# Side-chain replacements in a nanobody against a MIP18 family-like protein

The starting design is a 116-residue nanobody that sits against loops and neighbouring helices of its target, a MIP18 family-like domain-containing protein from Bacteroidota. All structures and binding outcomes here are computed predictions, not measurements.

Target: MIVSLTDPYSAEKIKAQQALFKVIDPELFVNVVDLGLIYNVAFDKDDLIEVTMTLSTPHCPMGEAITNGVHNALEAVFPDRKVVIDLVFDPPWGYDMLTPEGKEQLGV

Starting design: EVQLVESGGGLVQPGRSLTLSCAASGFPTSENFMGWYRQAPGKQRELVAAISGDDIMYADSVKGRFTISRDNAKNSIYLQMNSLRPEDTALYYCAAVEFELRKNYWGQGTQVTVSS

Backbone model:
């Protein structure tokens, strides 16, 4: 997830990213930000946060736990906003989406 | 210095129960991801159960039989393993992610053997 400093919601998006570092994919034992699972976090309405995200596979057995973790982490830091998860599989996730830290943790 | 120390493993008959404990030192478990993983001979390490804040996760193979819990006062997590089967035989590891330093930790493991 990349946050532009000219974005009118740049502070909120940075706060969201910090909260999402605490959401771990338990199968891979790496947080969802370092895995590159978070494609976008949009603050485009007064009280709405829309998270566009994916999973490492479309049939991830921990998928509900991961998406609930994202939802709950953002609600905790933005209690006055509604969080909506938009789960997508296009583009498909791959190892090229990992941060340098994520690659180190996975050994790739 | 962070340490994770597992205990409670042993040899038990199928259908019996065991409780595993993991005592953490060097960081508070209440603010971090904690989990149980297991590795059978010749297999990859796999998730058993995890807890982070109020979120609890189980592998499908143990759901309904195993229960993870946390005691914040003792800075420990537990795994209650009921209705044990031979396929639960493995070395069980406590694992943690410390969010502030973004570091992962593993315990040394405790052996669980389920056999007649």
């Amino acid at each position: 997830m990349i946050v532009s400093l000219t974005d009118p919601y740049s502070a909120e998006k940075i706060k969201a990213q910090q909260a999402l570092f605490k959401v771990i994919d338990p199968e891979l034992f790496v947080n969802v930000v370092d895995l590159g699972l978070i494609y976008n976090v949009a603050f485009d309405k007064d009280d709405l946060i829309e998270v566009t995200m994916t999973l490492s596979t479309p049939h991830c057995p921990m998928g509900e736990a991961i998406t609930n973790g994202v939802h709950n982490a953002l609600e905790a830091v933005f209690p006055d906003r509604k969080v909506v998860i938009d789960l997508v599989f296009d583009p498909p996730w791959g190892y090229d989406m990992l941060t340098p830290e994520g690659k180190e943790q996975l050994g790739v | 210095e962070v340490q994770l120390v597992e205990s409670g493993g042993g040899l038990v008959q199928p259908g019996r129960s065991l409780t595993l404990s993991c005592a953490a030192s060097g960081f508070p478990t209440s603010e971090n991801f904690m989990g149980w993983y297991r590795q059978a001979p010749g297999k990859q390490r796999e998730l058993v159960a995890a807890i982070s804040g109020d979120d609890i996760m189980y592998a499908d193979s143990v759901k309904g039989r195993f229960t993870i819990s946390r005691d914040n006062a003792k800075n420990s997590i537990y795994l209650q393993m009921n209705s044990l089967r031979p396929e639960d035989t493995a070395l069980y590891y406590c694992a943690a992610v410390e969010f502030e330093l973004r570091k992962n930790y593993w315990g040394q493991g405790t052996q669980v053997t389920v056999s007649s």

Numbering runs sequentially along each chain, without an antibody scheme. Target Phe29 is surrounded by binder Phe33, Tyr37, Ala95, Val97, Asn104 and Trp106, while target Pro26 meets binder Phe33, Tyr37, Leu47 and Met57. In the binder's CDR3 loop, Phe99 rests against target Lys22 and Ile24, and Arg102 reaches target Phe21 and Asp34.

## Variant 1

Problem: What does D55E/M57F, in CDR2, do to the starting design?

Solution: Computed binding goes up, and both replacements carry forward. Phe57 keeps methionine's contacts with target Pro26 and Ala65 and adds Met62. Glu55 loses aspartate's hydrogen bond to target Asn72, and binder Leu47 trades target Met62 for Glu27. Neither replacement can be credited alone.

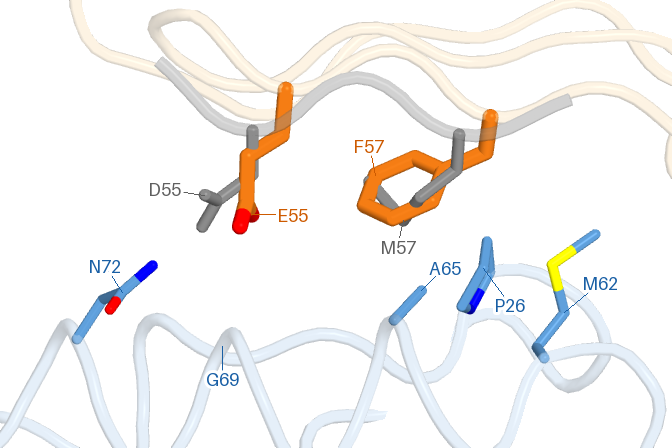
D55E/M57F near target Pro26, Met62, Ala65 and Asn72, with old side chains gray, new ones orange and target residues blue. In every panel, a dashed line is a polar contact in that particular model; only those that persist from model to model count as bonds in the text.

## Variant 2

Problem: How does V97I, in CDR3, compare with the best design so far?

Solution: It is predicted to boost binding and is kept. Like valine, isoleucine lies against target Ile24 and Phe29, and its extra carbon may fill this hydrophobic patch better. Elsewhere, binder Glu55 gains a hydrogen bond to target Asn72, while binder Asn104 loses one to the backbone of target Phe29.

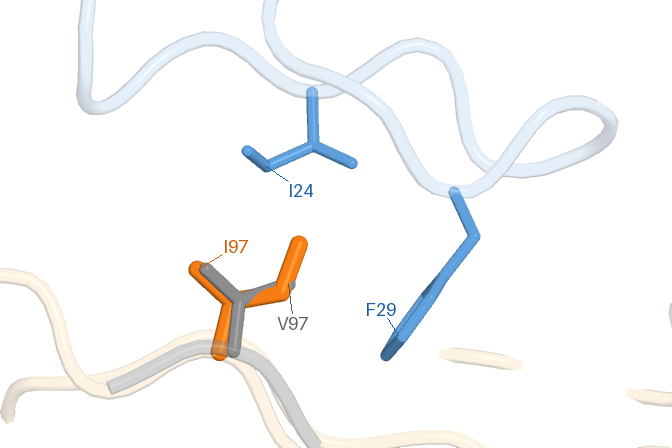
V97I beside target Ile24 and Phe29.

## Variant 3

Problem: What follows from P28A/T29V in CDR1?

Solution: Computed binding goes up, making this the best design so far. Neither position touches the target steadily before or after, so contacts do not explain the gain.

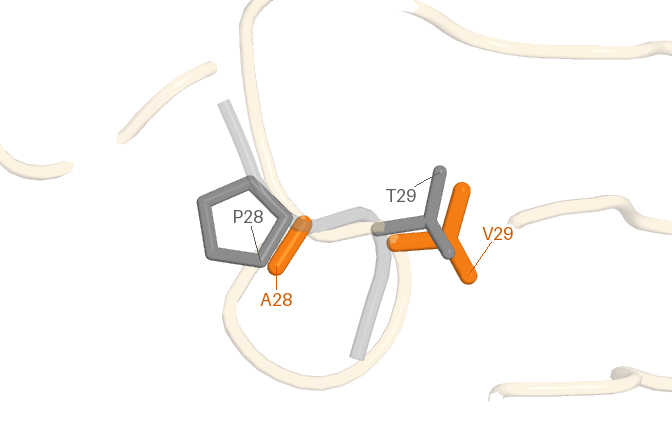
P28A/T29V, with no target residue near enough to draw.

## Variant 4

Problem: F57N puts a small polar group in CDR2. What happens?

Solution: Computed binding is about unchanged, and Phe57 stays. The ring lies against target Pro26, Met62 and Ala65, whereas asparagine only grazes the last two. That packing therefore seems dispensable.

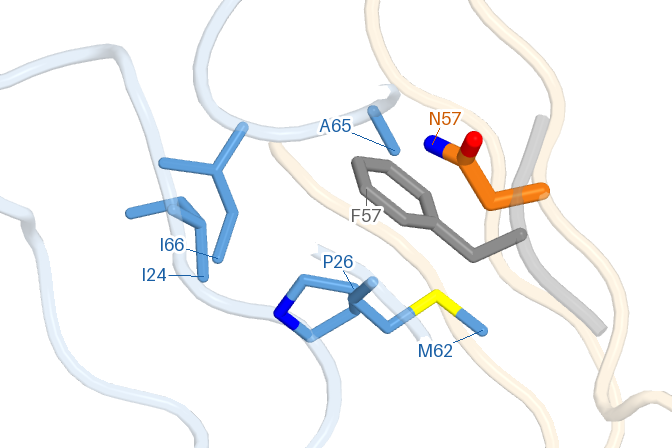
F57N near target Pro26, Met62 and Ala65.

## Variant 5

Problem: How does F99V/N104D, in CDR3, fare?

Solution: Computed binding goes down sharply. Val99 keeps target Lys22 but loses Ile24, while Asp104 still meets target Phe29. Lost hydrophobic contact or a charge beside that ring could be responsible, despite a salt bridge gained between binder Arg102 and target Asp34.

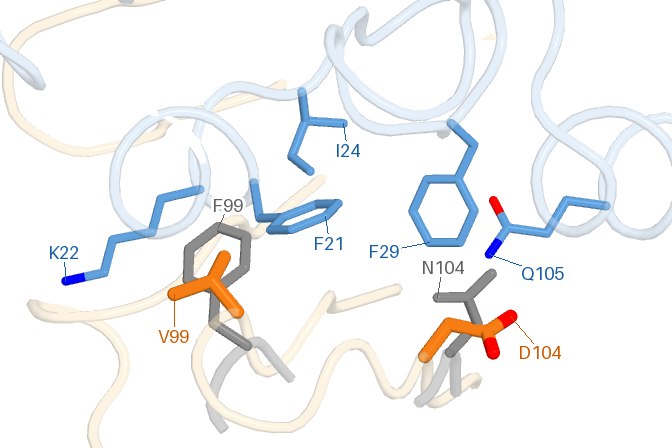
F99V/N104D with target Lys22, Ile24 and Phe29.

## Variant 6

Problem: What is the effect of Y58F/A95I, spanning CDR2 and CDR3?

Solution: The pair is predicted to diminish binding greatly. Beforehand, Tyr58 skims target Met62 and Ala95 sits against target Phe29. Isoleucine might crowd that ring, but the variant cannot be placed reliably, so its contacts are unknown.

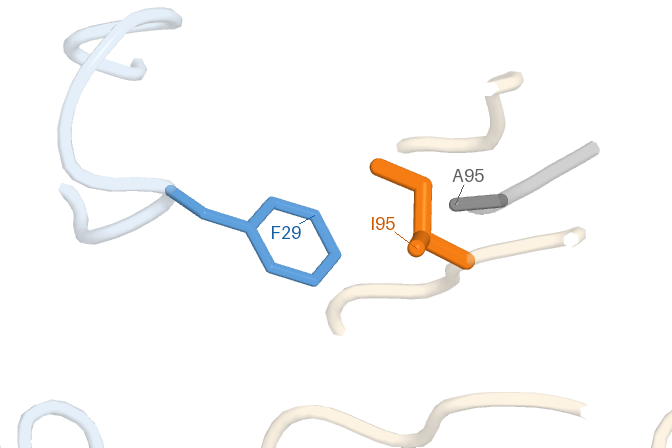
A95I beside target Phe29.

## Variant 7

Problem: A95F/A96R enlarges adjacent CDR3 residues. What results?

Solution: Computed binding goes down steeply, and no dependable pose emerges. Ala95 contacts target Phe29, which Ala96 only brushes. There may be too little room for the added bulk, though the two effects cannot be separated.

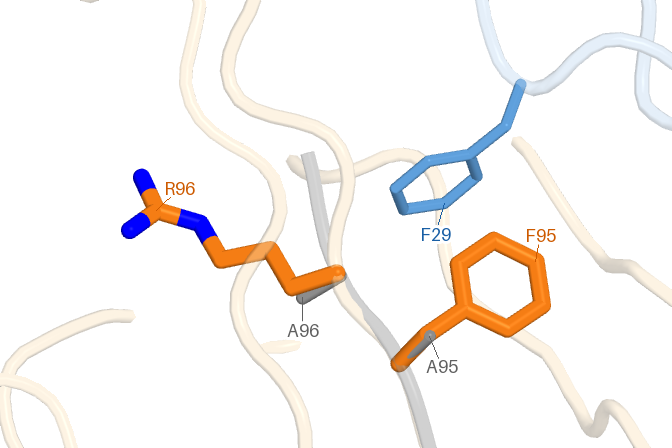
A95F/A96R near target Phe29, laid onto the earlier design's pose.

## Variant 8

Problem: What does F33V do in CDR1?

Solution: It is predicted to diminish binding severely. Phe33 spans target Ile24, Pro26 and Phe29, and with valine the binder's placement becomes uncertain. A short branched chain probably cannot cover this hydrophobic loop as the ring does.

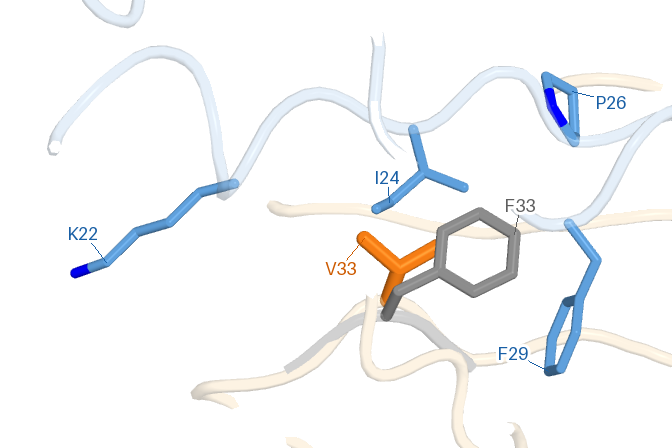
F33V laid onto the earlier design's pose, with target Ile24, Pro26 and Phe29.

## Variant 9

Problem: How does A96I alone affect the design?

Solution: Computed binding goes down by a wide margin. Alanine's slight contact with target Phe29 disappears, the binder shifts, and its Glu55 loses the hydrogen bond to target Asn72. Bulk here may disturb the base of CDR3.

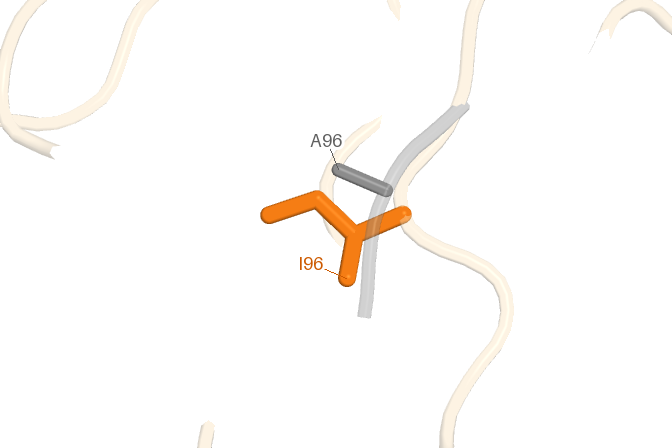
A96I, with the old binder laid onto the new pose and no target residue close enough to draw.

## Variant 10

Problem: What comes of F99E/R102H in CDR3?

Solution: Computed binding goes down heavily. His102 retains arginine's contact with target Phe21, whereas Glu99 keeps target Lys22 but gives up Ile24. A carboxylate is plausibly a poor substitute for a ring there, even beside lysine.

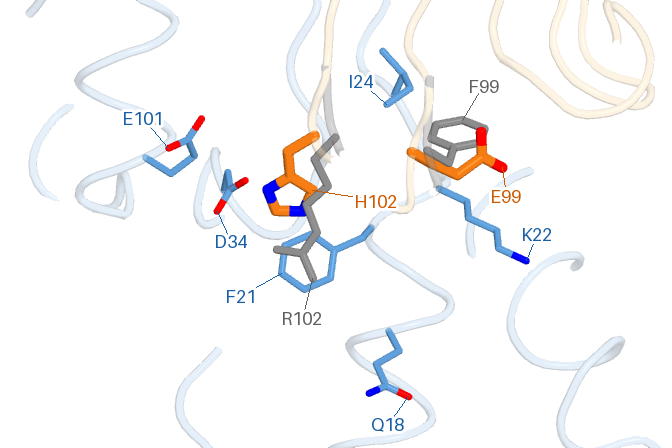
F99E/R102H near target Phe21, Lys22, Ile24 and Asp34.

## Variant 11

Problem: Where does A96V/F99Q, also in CDR3, leave the design?

Solution: It is predicted to diminish binding greatly. Val96, like alanine, hardly reaches target Phe29, while Gln99 loses target Ile24 and only skims Lys22. Contacts with target Met62 and Asn72 also lapse, although binder Arg102 gains a backbone hydrogen bond to target Gln105. Either replacement could contribute.

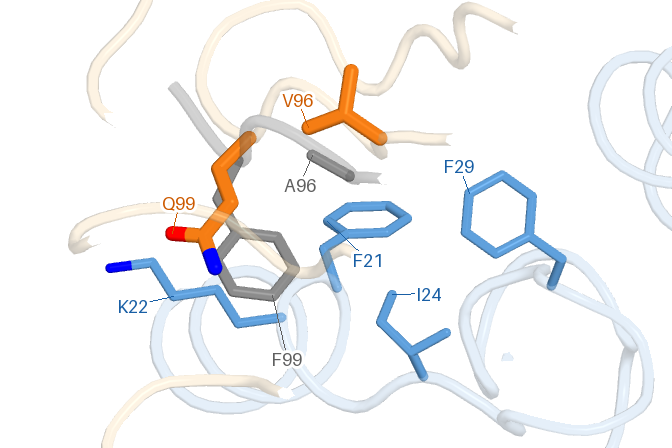
A96V/F99Q with target Lys22, Ile24 and Phe29.

## Variant 12

Problem: What happens with F99A by itself?

Solution: Computed binding goes down. Alanine still meets target Lys22 but not Ile24, and new contacts from binder Arg102 to target Asp34 and Glu101 do not compensate. This single replacement suggests that the ring itself contributes.

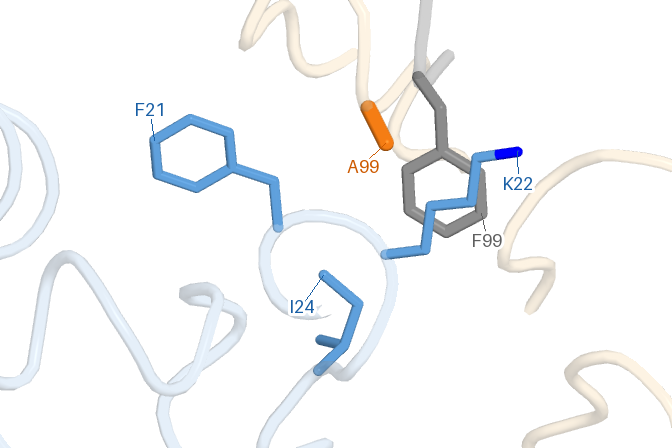
F99A beside target Phe21, Lys22 and Ile24.

## Variant 13

Problem: How does A50W/I97K, in CDR2 and CDR3, compare?

Solution: Computed binding goes down drastically, leaving no trustworthy pose. Ala50 lies just within reach of target Pro26, and Ile97 rests on target Ile24 and Phe29. Tryptophan's bulk or lysine's charge could each disrupt this nonpolar region.

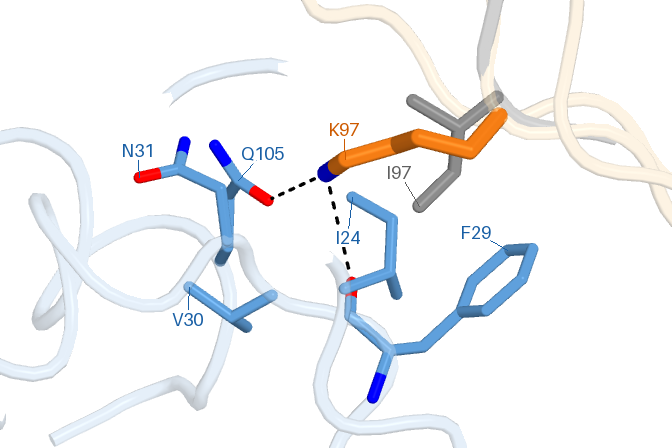
I97K near target Ile24, Phe29 and Val30.

## Variant 14

Problem: What does S52R/F99Q, across the same loops, produce?

Solution: It is predicted to diminish binding sharply. The pose shifts, and position 52 exchanges a glancing contact with target Lys22 for a hydrogen bond to the backbone of target Val3. Gln99 has no steady partner, and binder Phe33 loses target Ile24. The new bond apparently cannot offset the lost packing.

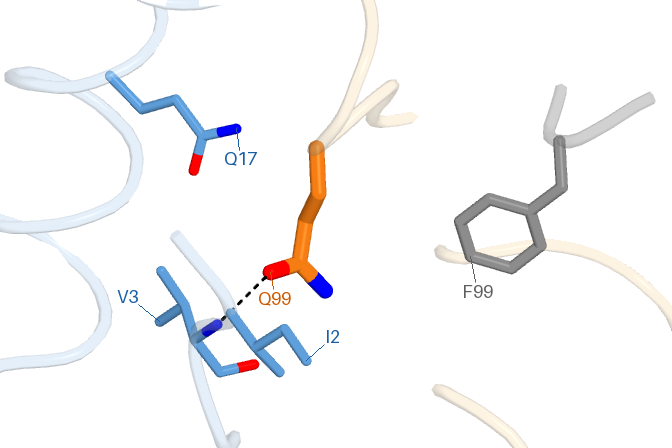
F99Q with target Ile2, Val3 and Gln17, the old binder laid onto the new pose.

## Variant 15

Problem: E55N/R102H exchanges two charged residues. What is the outcome?

Solution: Computed binding holds roughly steady, and neither replacement is kept. Glu55 lies along target Asn68 and Gly69 and hydrogen-bonds to Asn72, which asparagine merely brushes. His102 still meets target Phe21, and its tolerance here points to F99E as the likelier cause in variant 10.

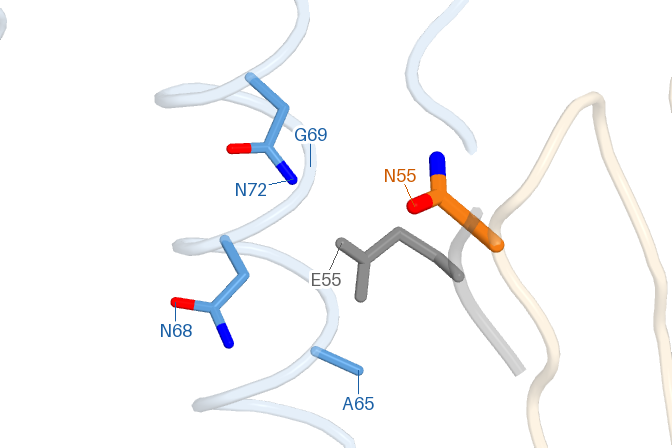
E55N beside target Asn68, Gly69 and Asn72.

## Variant 16

Problem: What follows when F99Y/N104S brings hydroxyl groups into CDR3?

Solution: Computed binding goes down. Tyr99 preserves the contacts with target Lys22 and Ile24, and Ser104 the one with target Phe29. Binder Leu47 loses target Glu27 and binder Arg102 gains target Asp34, but the contacts offer no clear explanation.

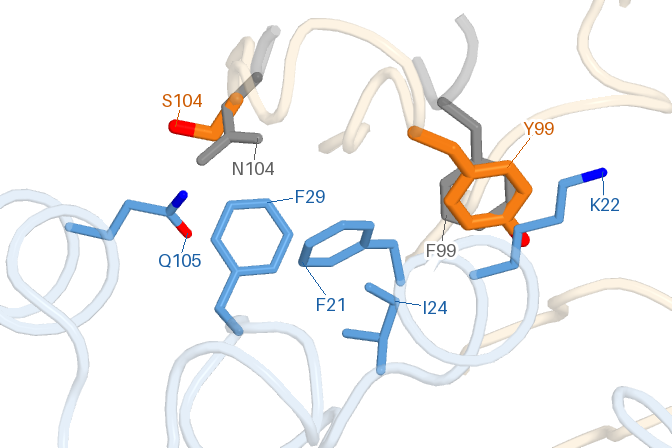
F99Y/N104S near target Lys22, Ile24 and Phe29.

## Variant 17

Problem: How does E31D/E55R, in CDR1 and CDR2, fare?

Solution: Computed binding stays about level, so the pair is not adopted. Position 31 has no steady target contact either way. Arg55 remains against target Asn68 and Gly69 but hydrogen-bonds to the backbone of Ala65 instead of to Asn72, suggesting that this helix accepts either charge.

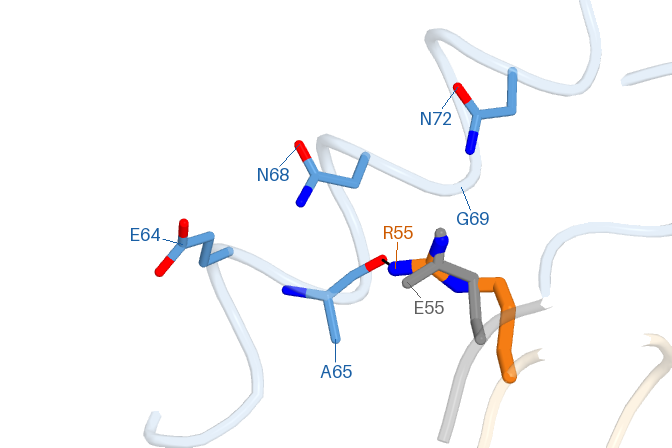
E55R with target Ala65, Asn68, Gly69 and Asn72.

## The best design overall

Variant 3, carrying P28A/T29V/D55E/M57F/V97I, is best overall, with a confidently modelled interface and computed binding far above the start.

Final design: EVQLVESGGGLVQPGRSLTLSCAASGFAVSENFMGWYRQAPGKQRELVAAISGDEIFYADSVKGRFTISRDNAKNSIYLQMNSLRPEDTALYYCAAIEFELRKNYWGQGTQVTVSS

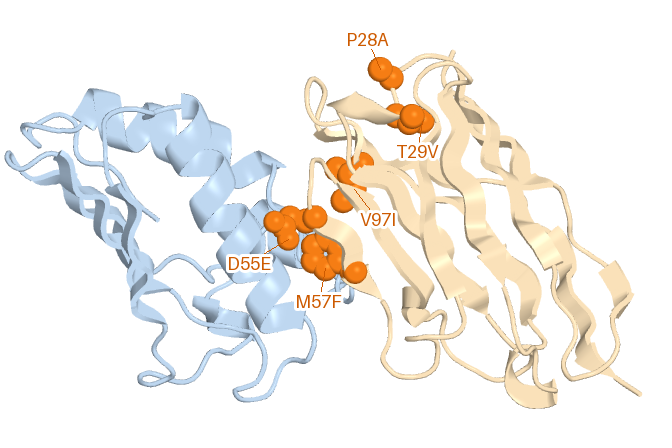
The final complex, with the target pale blue, the binder pale orange and side chains that differ from the start as orange spheres.

## What this target wants

The predictions favor hydrophobic cover for target Ile24, Pro26 and Phe29. On the binder, that means phenylalanine at 33 and 99 and isoleucine at 97, supported by framework Tyr37, Leu47 and Trp106, which are never varied here. They also favor small alanines at 95 and 96 and, for unclear reasons, the Ala28/Val29 pair.

Binder positions 55, 57 and 102 appear more permissive, and a salt bridge to target Asp34 rescues none of the variants that gain it. The predictions argue against shrinking binder Phe33, replacing Phe99 or enlarging Ala96. On the less certain evidence of paired replacements, they also discourage bulk at 50 or 95 and charge at 97.